Client: The target is a CBS domain-containing protein from Pseudoalteromonas.

Target sequence: MTDFKTLRTHYVTSASQFTAPQVVPEALNTNSNAMTLLQDFTAQAPVRILANTPLNAARKLASATPTNALLVVDEQNNVLGVTSSVELQSARVTTQAAQMGINPSELLVHDMMRSLHTLPCISMLAARNTTLGNVLSTMEHRGSFYLLVTDKEQVTGVFCARAIARKLGIALDITPVAQSFQEVVASVEHPH

Starting binder: MSDEVIRTFLAIMRELEEILRGPYSERMRRLRALIRKYGFKDREDFMRKGTAANAEDDRRRRAQ

Here is the predicted structure of the unmutated complex.
């Protein structure tokens, strides 16, 4: 970065006012159309990350991008799952590493991703004709932080529950579904 | 481990998830039926082989 120069700066010497736009858009709510917060891949290509990417490199990439969800892919660009900056930095990192018997520094993206077969989907047509509240209710019911949108057998978008909840100023109640064989069997055998 | 074993494991995972989506009162009956359907000796055999197949599937995904 040696080719850049610093700007001349000053400091505010007294209390200062701030400015704001003259028009304040109406706030989104749970009755707003779901498309308003869809991460729509037909409008903007998804951010992709290879499943074998080391976790620390993945965190840097996820933090540098403006998107909420990232598609996890193989070298042939097949979708393997979904992740996000929030999940890559979450307490689940420590739990996952402990379950695998490795240091957290040894984790790869595929160890943290939500696998495609565990992700619920709706059609793009359904997404156009529903509300953010219904999308959140669906994700809570299915135990998934993500809801995929498909069209013509392709993934065309994703809803991220945490991003929607943050935008709406509401709390989530999602218990994510089991990802491993042992976890799934334990869930089947759990007493009521 | 063969590709057939991995395909069978993925089919078992799908059926287990279907059991979870059904009524609690049916879960143990359907689990026992699943174990018999795929020819496992008992629950211990099922868990041992399923855990091994899961680990191999994870290993293949990590290598991609």
């Amino acid at each position: 970065m040696t080719d850049f120069k610093t700007l001349r700066t000053h400091y505010v010497t007294s209390a200062s006012q701030f400015t704001a736009p003259q028009v304040v858009p109406e706030a989104l709510n749970t009755n707003s159309n779901a498309m308003t917060l869809l991460q729509d891949f037909t409008a903007q290509a998804p951010v992709r990350i290879l499943a074998n990417t080391p976790l620390n490199a993945a965190r840097k990439l996820a933090s540098a991008t403006p998107t909420n969800a990232l598609l996890v892919v193989d070298e042939q660009n097949n979708v393997l799952g979904v992740t996000s900056s929030v999940e890559l930095q979450s307490a689940r990192v420590t739990t996952q590493a402990a379950q695998m018997g490795i240091n957290p520094s040894e984790l790869l993206v595929h160890d943290m991703m939500r696998s495609l077969h565990t992700l619920p989907c709706i059609s793009m047509l359904a997404a156009r004709n529903t509300t953010l509240g219904n999308v959140l209710s669906t994700m809570e019911h299915r135990g998934s932080f993500y809801l995929l949108v498909t069209d013509k057998e392709q993934v065309t978008g994703v809803f991220c529950a945490r991003a929607i909840a943050r935008k709406l100023g509401i709390a989530l109640d999602i218990t994510p579904v089991a990802q491993s064989f042992q976890e799934v069997v334990a869930s089947v055998e759990h007493p009521h | 481990m063969s590709d057939e074993v991995i395909r069978t494991f993925l089919a078992i995972m799908r059926e287990l998830e279907e059991i979870l989506r059904g009524p609690y009162s049916e879960r143990m009956r359907r689990l026992r039926a699943l174990i018999r359907k795929y020819g496992f000796k008992d629950r211990e055999d099922f868990m041992r082989k399923g855990t091994a197949a899961n680990a191999e599937d994870d290993r293949r995904r990590r290598a991609q």

Consultant: All the structures and outcomes here are computed, not measured, and real binding may differ.

Client: Does L16->Q make this a better or a worse binder?

Consultant: A worse one, by prediction. L16, in the binder's first helix, rests against the target's F181 and V184, and with glutamine no reliable complex emerges. A polar amide probably suits that greasy patch poorly.

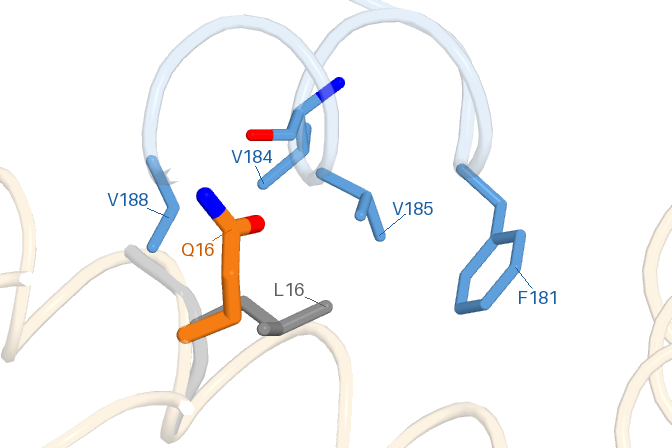
L16->Q overlaid on the earlier pose near target F181, V184, V185 and V188, with the old side chain gray, the new one orange and target residues blue. Here and below, any dashes link polar atoms that lie close in one sampled model; only those that persist from model to model count as bonds in the text.

Client: Imagine the baseline with T51->L and R62->T. How would its affinity compare?

Consultant: Predicted affinity is roughly unchanged, so the baseline stays. Both sit in the third helix. Leucine meets target F181 more fully than T51 does, while T62 keeps target H110 but gives up L108 and the salt bridge to D111. A gain may offset a loss, or neither may matter much.

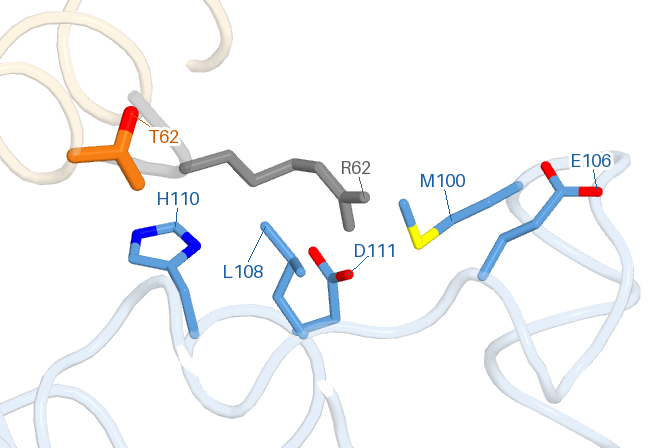
R62->T near target L108, H110 and D111.

Client: Is A11->E with E17->K neutral for binding?

Consultant: No, it is predicted to help, and the pair enters the baseline. Both are in the first helix, where position 11 makes no lasting contact either way. E17 only grazes target H117, T118 and V184, whereas lysine lies against V184 in a shifted pose. Its longer hydrocarbon stem may help, but neither replacement is tested alone.

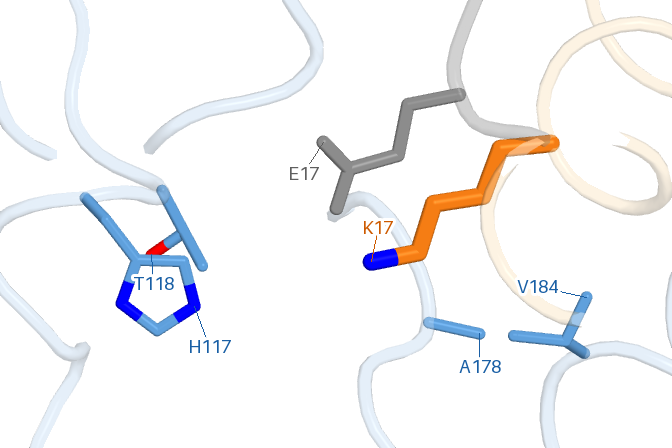
E17->K near target H117, T118, A178 and V184.

Client: Would you keep or drop M47->E with G50->L?

Consultant: Drop it; predicted binding suffers badly, and the binder finds no convincing placement. In the third helix, M47 covers target F181, Q182 and V185, and G50 just brushes F181. Charge on that largely nonpolar surface could be responsible, as could crowding by leucine.

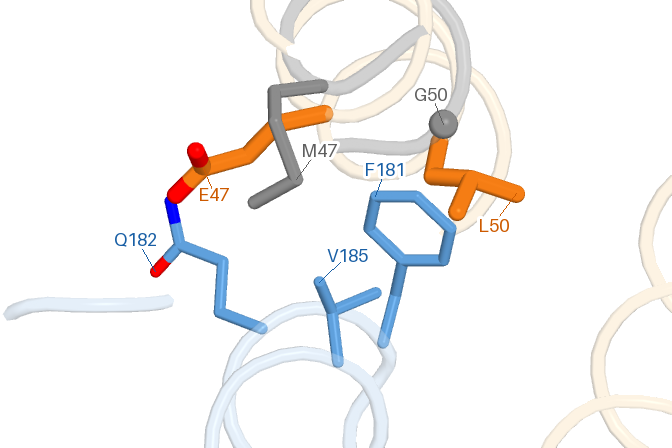
M47->E and G50->L overlaid on the earlier pose beside target F181, Q182 and V185.

Client: Is the binder better or worse with K17->Y?

Consultant: Better in the prediction, so Y17 is carried forward. Tyrosine retains the contact with target V184, adds Q96 and M100, and hydrogen-bonds to Q96. Binder R14 also reaches target G101, and binder R21 bonds to the backbone of target E106. The broad ring seems to cover more surface than lysine can.

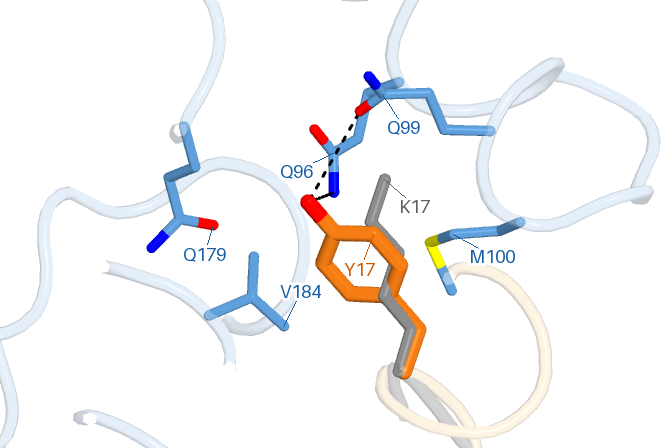
K17->Y near target Q96, M100 and V184, with the old binder overlaid on the new pose.

Client: How would affinity compare with Y17->E and M47->L?

Consultant: It is expected to be far lower, so both are discarded. Glutamate loses target Q96 and M100 and hardly reaches V184, while L47 keeps target F181 and V185 but loses Q182. The pose moves, and the contacts just gained by binder R14 and R21 disappear. Losing the ring is a plausible cause, though leucine may contribute.

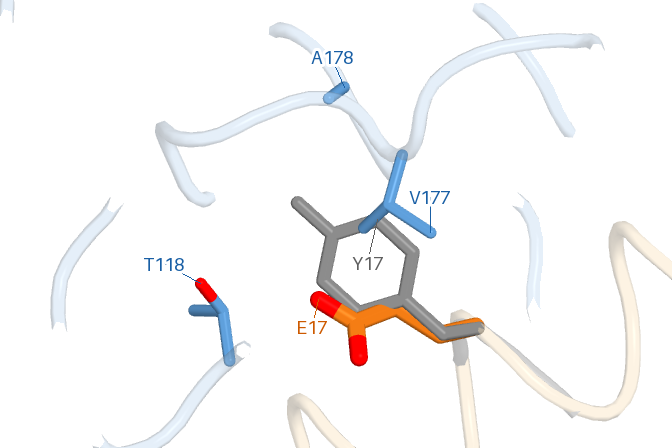
Y17->E near target T118, V177 and A178, with the old binder overlaid on the new pose.

Client: Is G50->E a neutral replacement?

Consultant: No, it is predicted to be very detrimental, leaving no dependable complex, and G50 stays. Glycine lies close to target F181 while scarcely contacting it. Together with the earlier leucine variant, this suggests its value is the room it leaves for that ring.

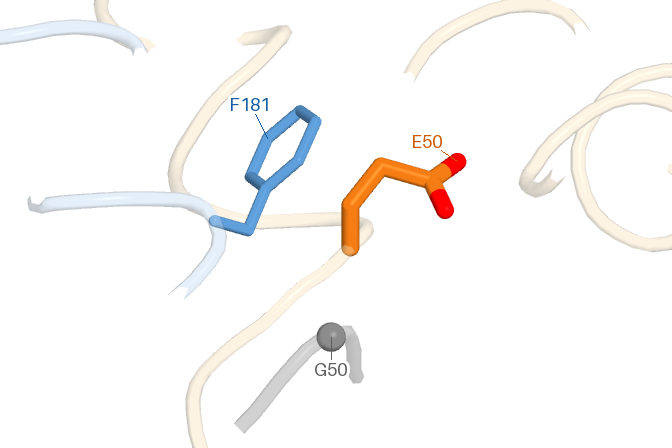
G50->E beside target F181.

Client: Keep or drop L20->R with R21->K?

Consultant: Drop it; modelled binding weakens. In the first helix, L20 lies against target S187 and V188. Arginine keeps S187 and forms a salt bridge with target D111, but abandons V188. K21 loses all of R21's partners on the target: M100, L108, the E106 backbone and D111. New contacts elsewhere apparently fail to compensate, and the two effects cannot be separated.

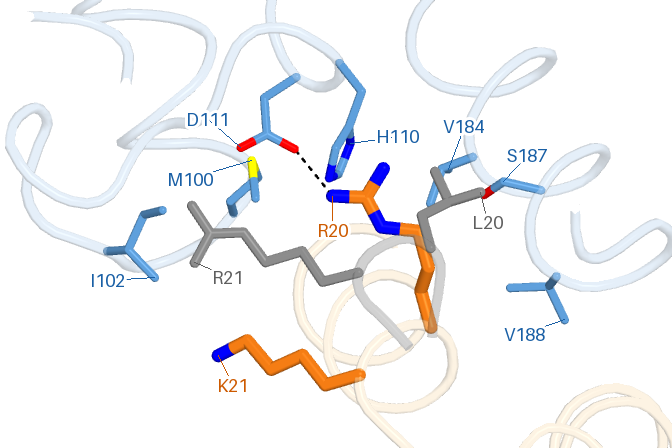
L20->R and R21->K near target M100, D111, S187 and V188.

Client: Does L10->K give a better or a worse binder?

Consultant: Neither; the prediction is comparable, and the baseline stands. L10, in the first helix, only skims target Q99, and lysine finds no regular partner. Binder Y17 loses its packing against target Q96, at no evident cost. Position 10 appears peripheral in this pose.

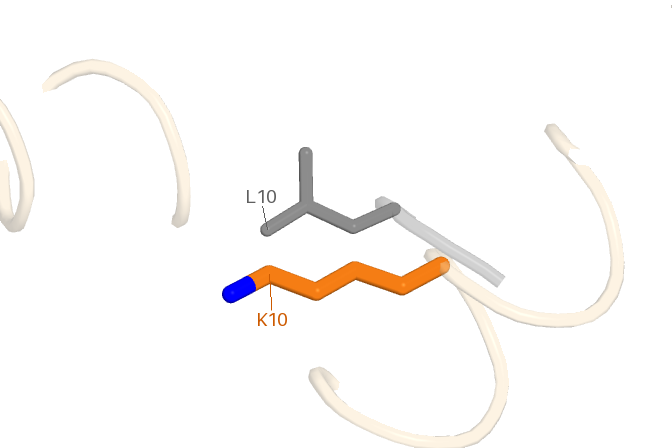
L10->K, with no target residue close enough to draw.

Client: Suppose the only difference is R21->Q. What happens to affinity?

Consultant: Predicted affinity rises, and Q21 joins the baseline. The pose shifts: arginine's contacts, including its salt bridge to target D111, give way to glutamine touching and hydrogen-bonding to target R142. Binder Y17 gains target H117, T118 and V177, while binder M13 and R14 lose contacts. In the starting design R21 sits near the like charge of R142, so a neutral amide may allow an approach that a positive side chain resists.

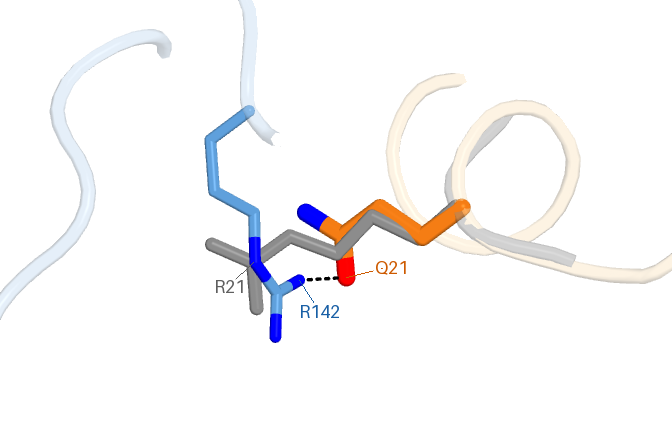
R21->Q beside target R142, with the old binder overlaid on the new pose.

Client: Is D58->K neutral?

Consultant: No, it is computed to be detrimental, so D58 remains. Either side chain at this third-helix position touches target H110, so the contacts do not explain the decline.

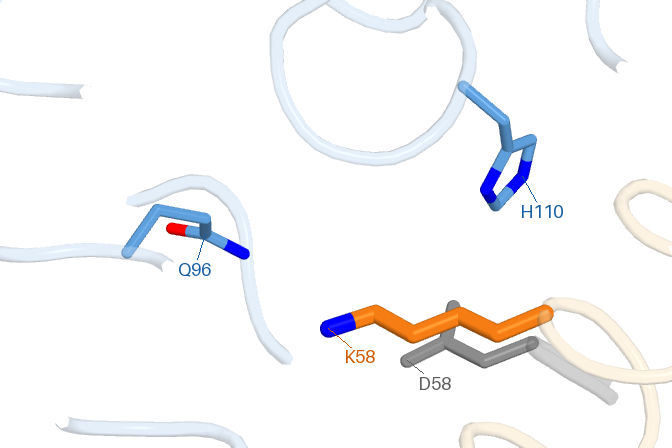
D58->K near target Q96 and H110.

Client: Would you keep R27->L?

Consultant: Drop it; predicted binding falls steeply, with no trustworthy arrangement of the two proteins. R27, in the second helix, leans on target V188. Leucine might seem a natural partner for valine, but arginine's reach or polar tip presumably supplies something it cannot.

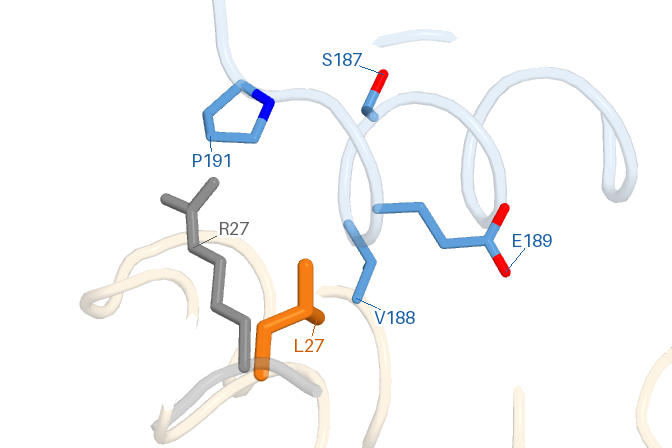
R27->L overlaid on the earlier pose near target S187, V188, E189 and P191.

Client: Better or worse with L16->A?

Consultant: Far worse, by prediction, so L16 stays. Leucine now contacts target F181, V184 and V185, whereas alanine only grazes V184 and V188. Binder R62 also loses its contacts with target E106, H110 and D111. Taken with the glutamine result, this suggests the site needs both bulk and nonpolar character.

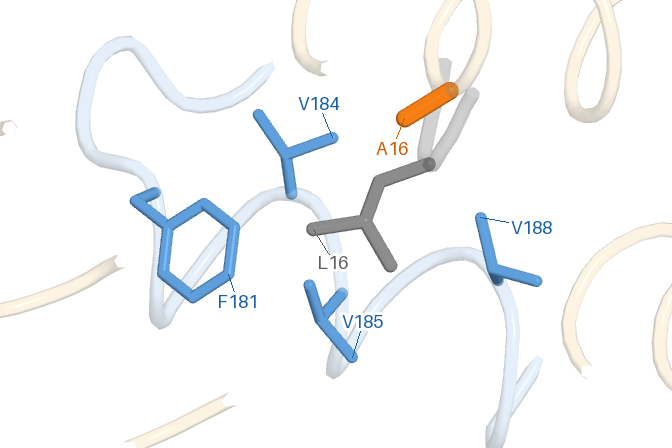
L16->A near target F181, V184, V185 and V188.

Client: How would a version with R27->Q and G50->E compare in affinity?

Consultant: Much lower, as modelled, and it is set aside. No credible complex forms to preserve R27's contact with target V188 or G50's place beside target F181. G50->E has already had this effect alone, so we learn little about glutamine at 27.

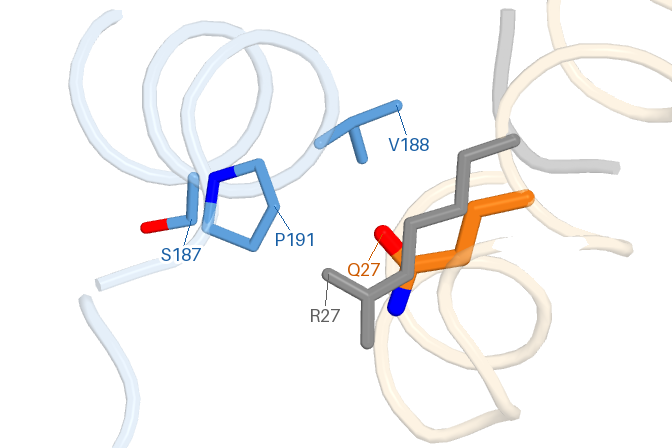
R27->Q overlaid on the earlier pose near target S187, V188 and P191.

Client: Is F46->V neutral for binding?

Consultant: No, the predicted damage is large, and F46 is retained. From the third helix it presses against target F181 and V185, and with valine the binder has no clear docking position. Valine is nonpolar too, but probably too short to fill the ring's space.

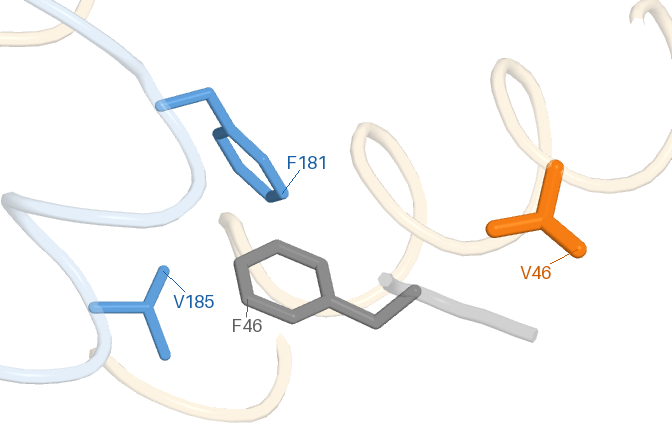
F46->V overlaid on the earlier pose beside target F181 and V185.

Client: Keep or drop D57->Y with R61->N?

Consultant: Keep it; predicted binding improves greatly. In the third helix, D57 has no consistent partner, whereas tyrosine settles against target H117. Position 61 moves from target H110 to L80. Binder M13 regains target V184, while binder Y17 releases target H117 and binder R62 releases target M100. The new ring contact is an appealing explanation, but this step does not isolate it.

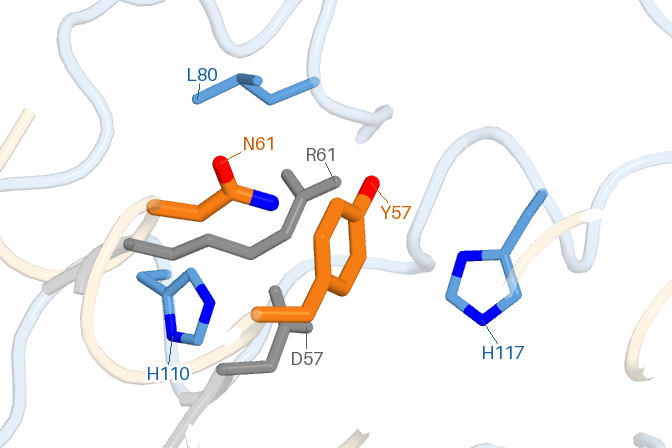
D57->Y and R61->N near target L80, H110 and H117.

Client: Which design is best overall?

Consultant: That one, which is predicted to bind far better than the start. It carries A11->E, E17->Y by way of lysine, R21->Q, D57->Y and R61->N.

Final binder: MSDEVIRTFLEIMRELYEILQGPYSERMRRLRALIRKYGFKDREDFMRKGTAANAEYDRRNRAQ

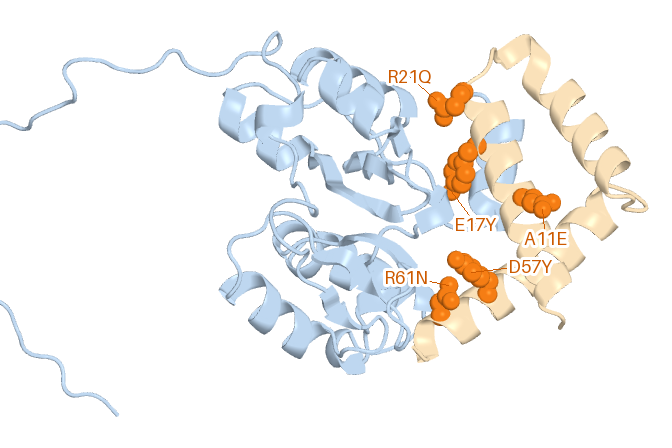
The whole final complex, with the target pale blue, the binder pale orange and side chains that differ from the start as orange spheres.

Client: What does this target want from a binder?

Consultant: The predictions favor a nonpolar surface fitted around the target's helical F181, V184, V185 and V188. Binder F9, M13, L16, I19, L20, L31, F46 and M47 supply it, with the clearest evidence for bulky nonpolar side chains at 16 and 46. Glycine is favored at 50, next to target F181, and arginine at 27, where it finally touches target V188 and bonds to the S187 backbone. Binder R43's salt bridge to target E189 and N54's bond to the F181 backbone are present at both start and finish, but untested.

Around that core, they favor tyrosine at 17 against target T118, V177 and V184, neutral glutamine at 21 facing target R142, and Y57 with N61 as a pair, reaching target H117 and L80. Positions 10, 51 and 62 look more tolerant in the backgrounds tried. The predictions argue against shrinking the core side chains or making them polar, filling the space at 50, and placing leucine at 27 or lysine at 58.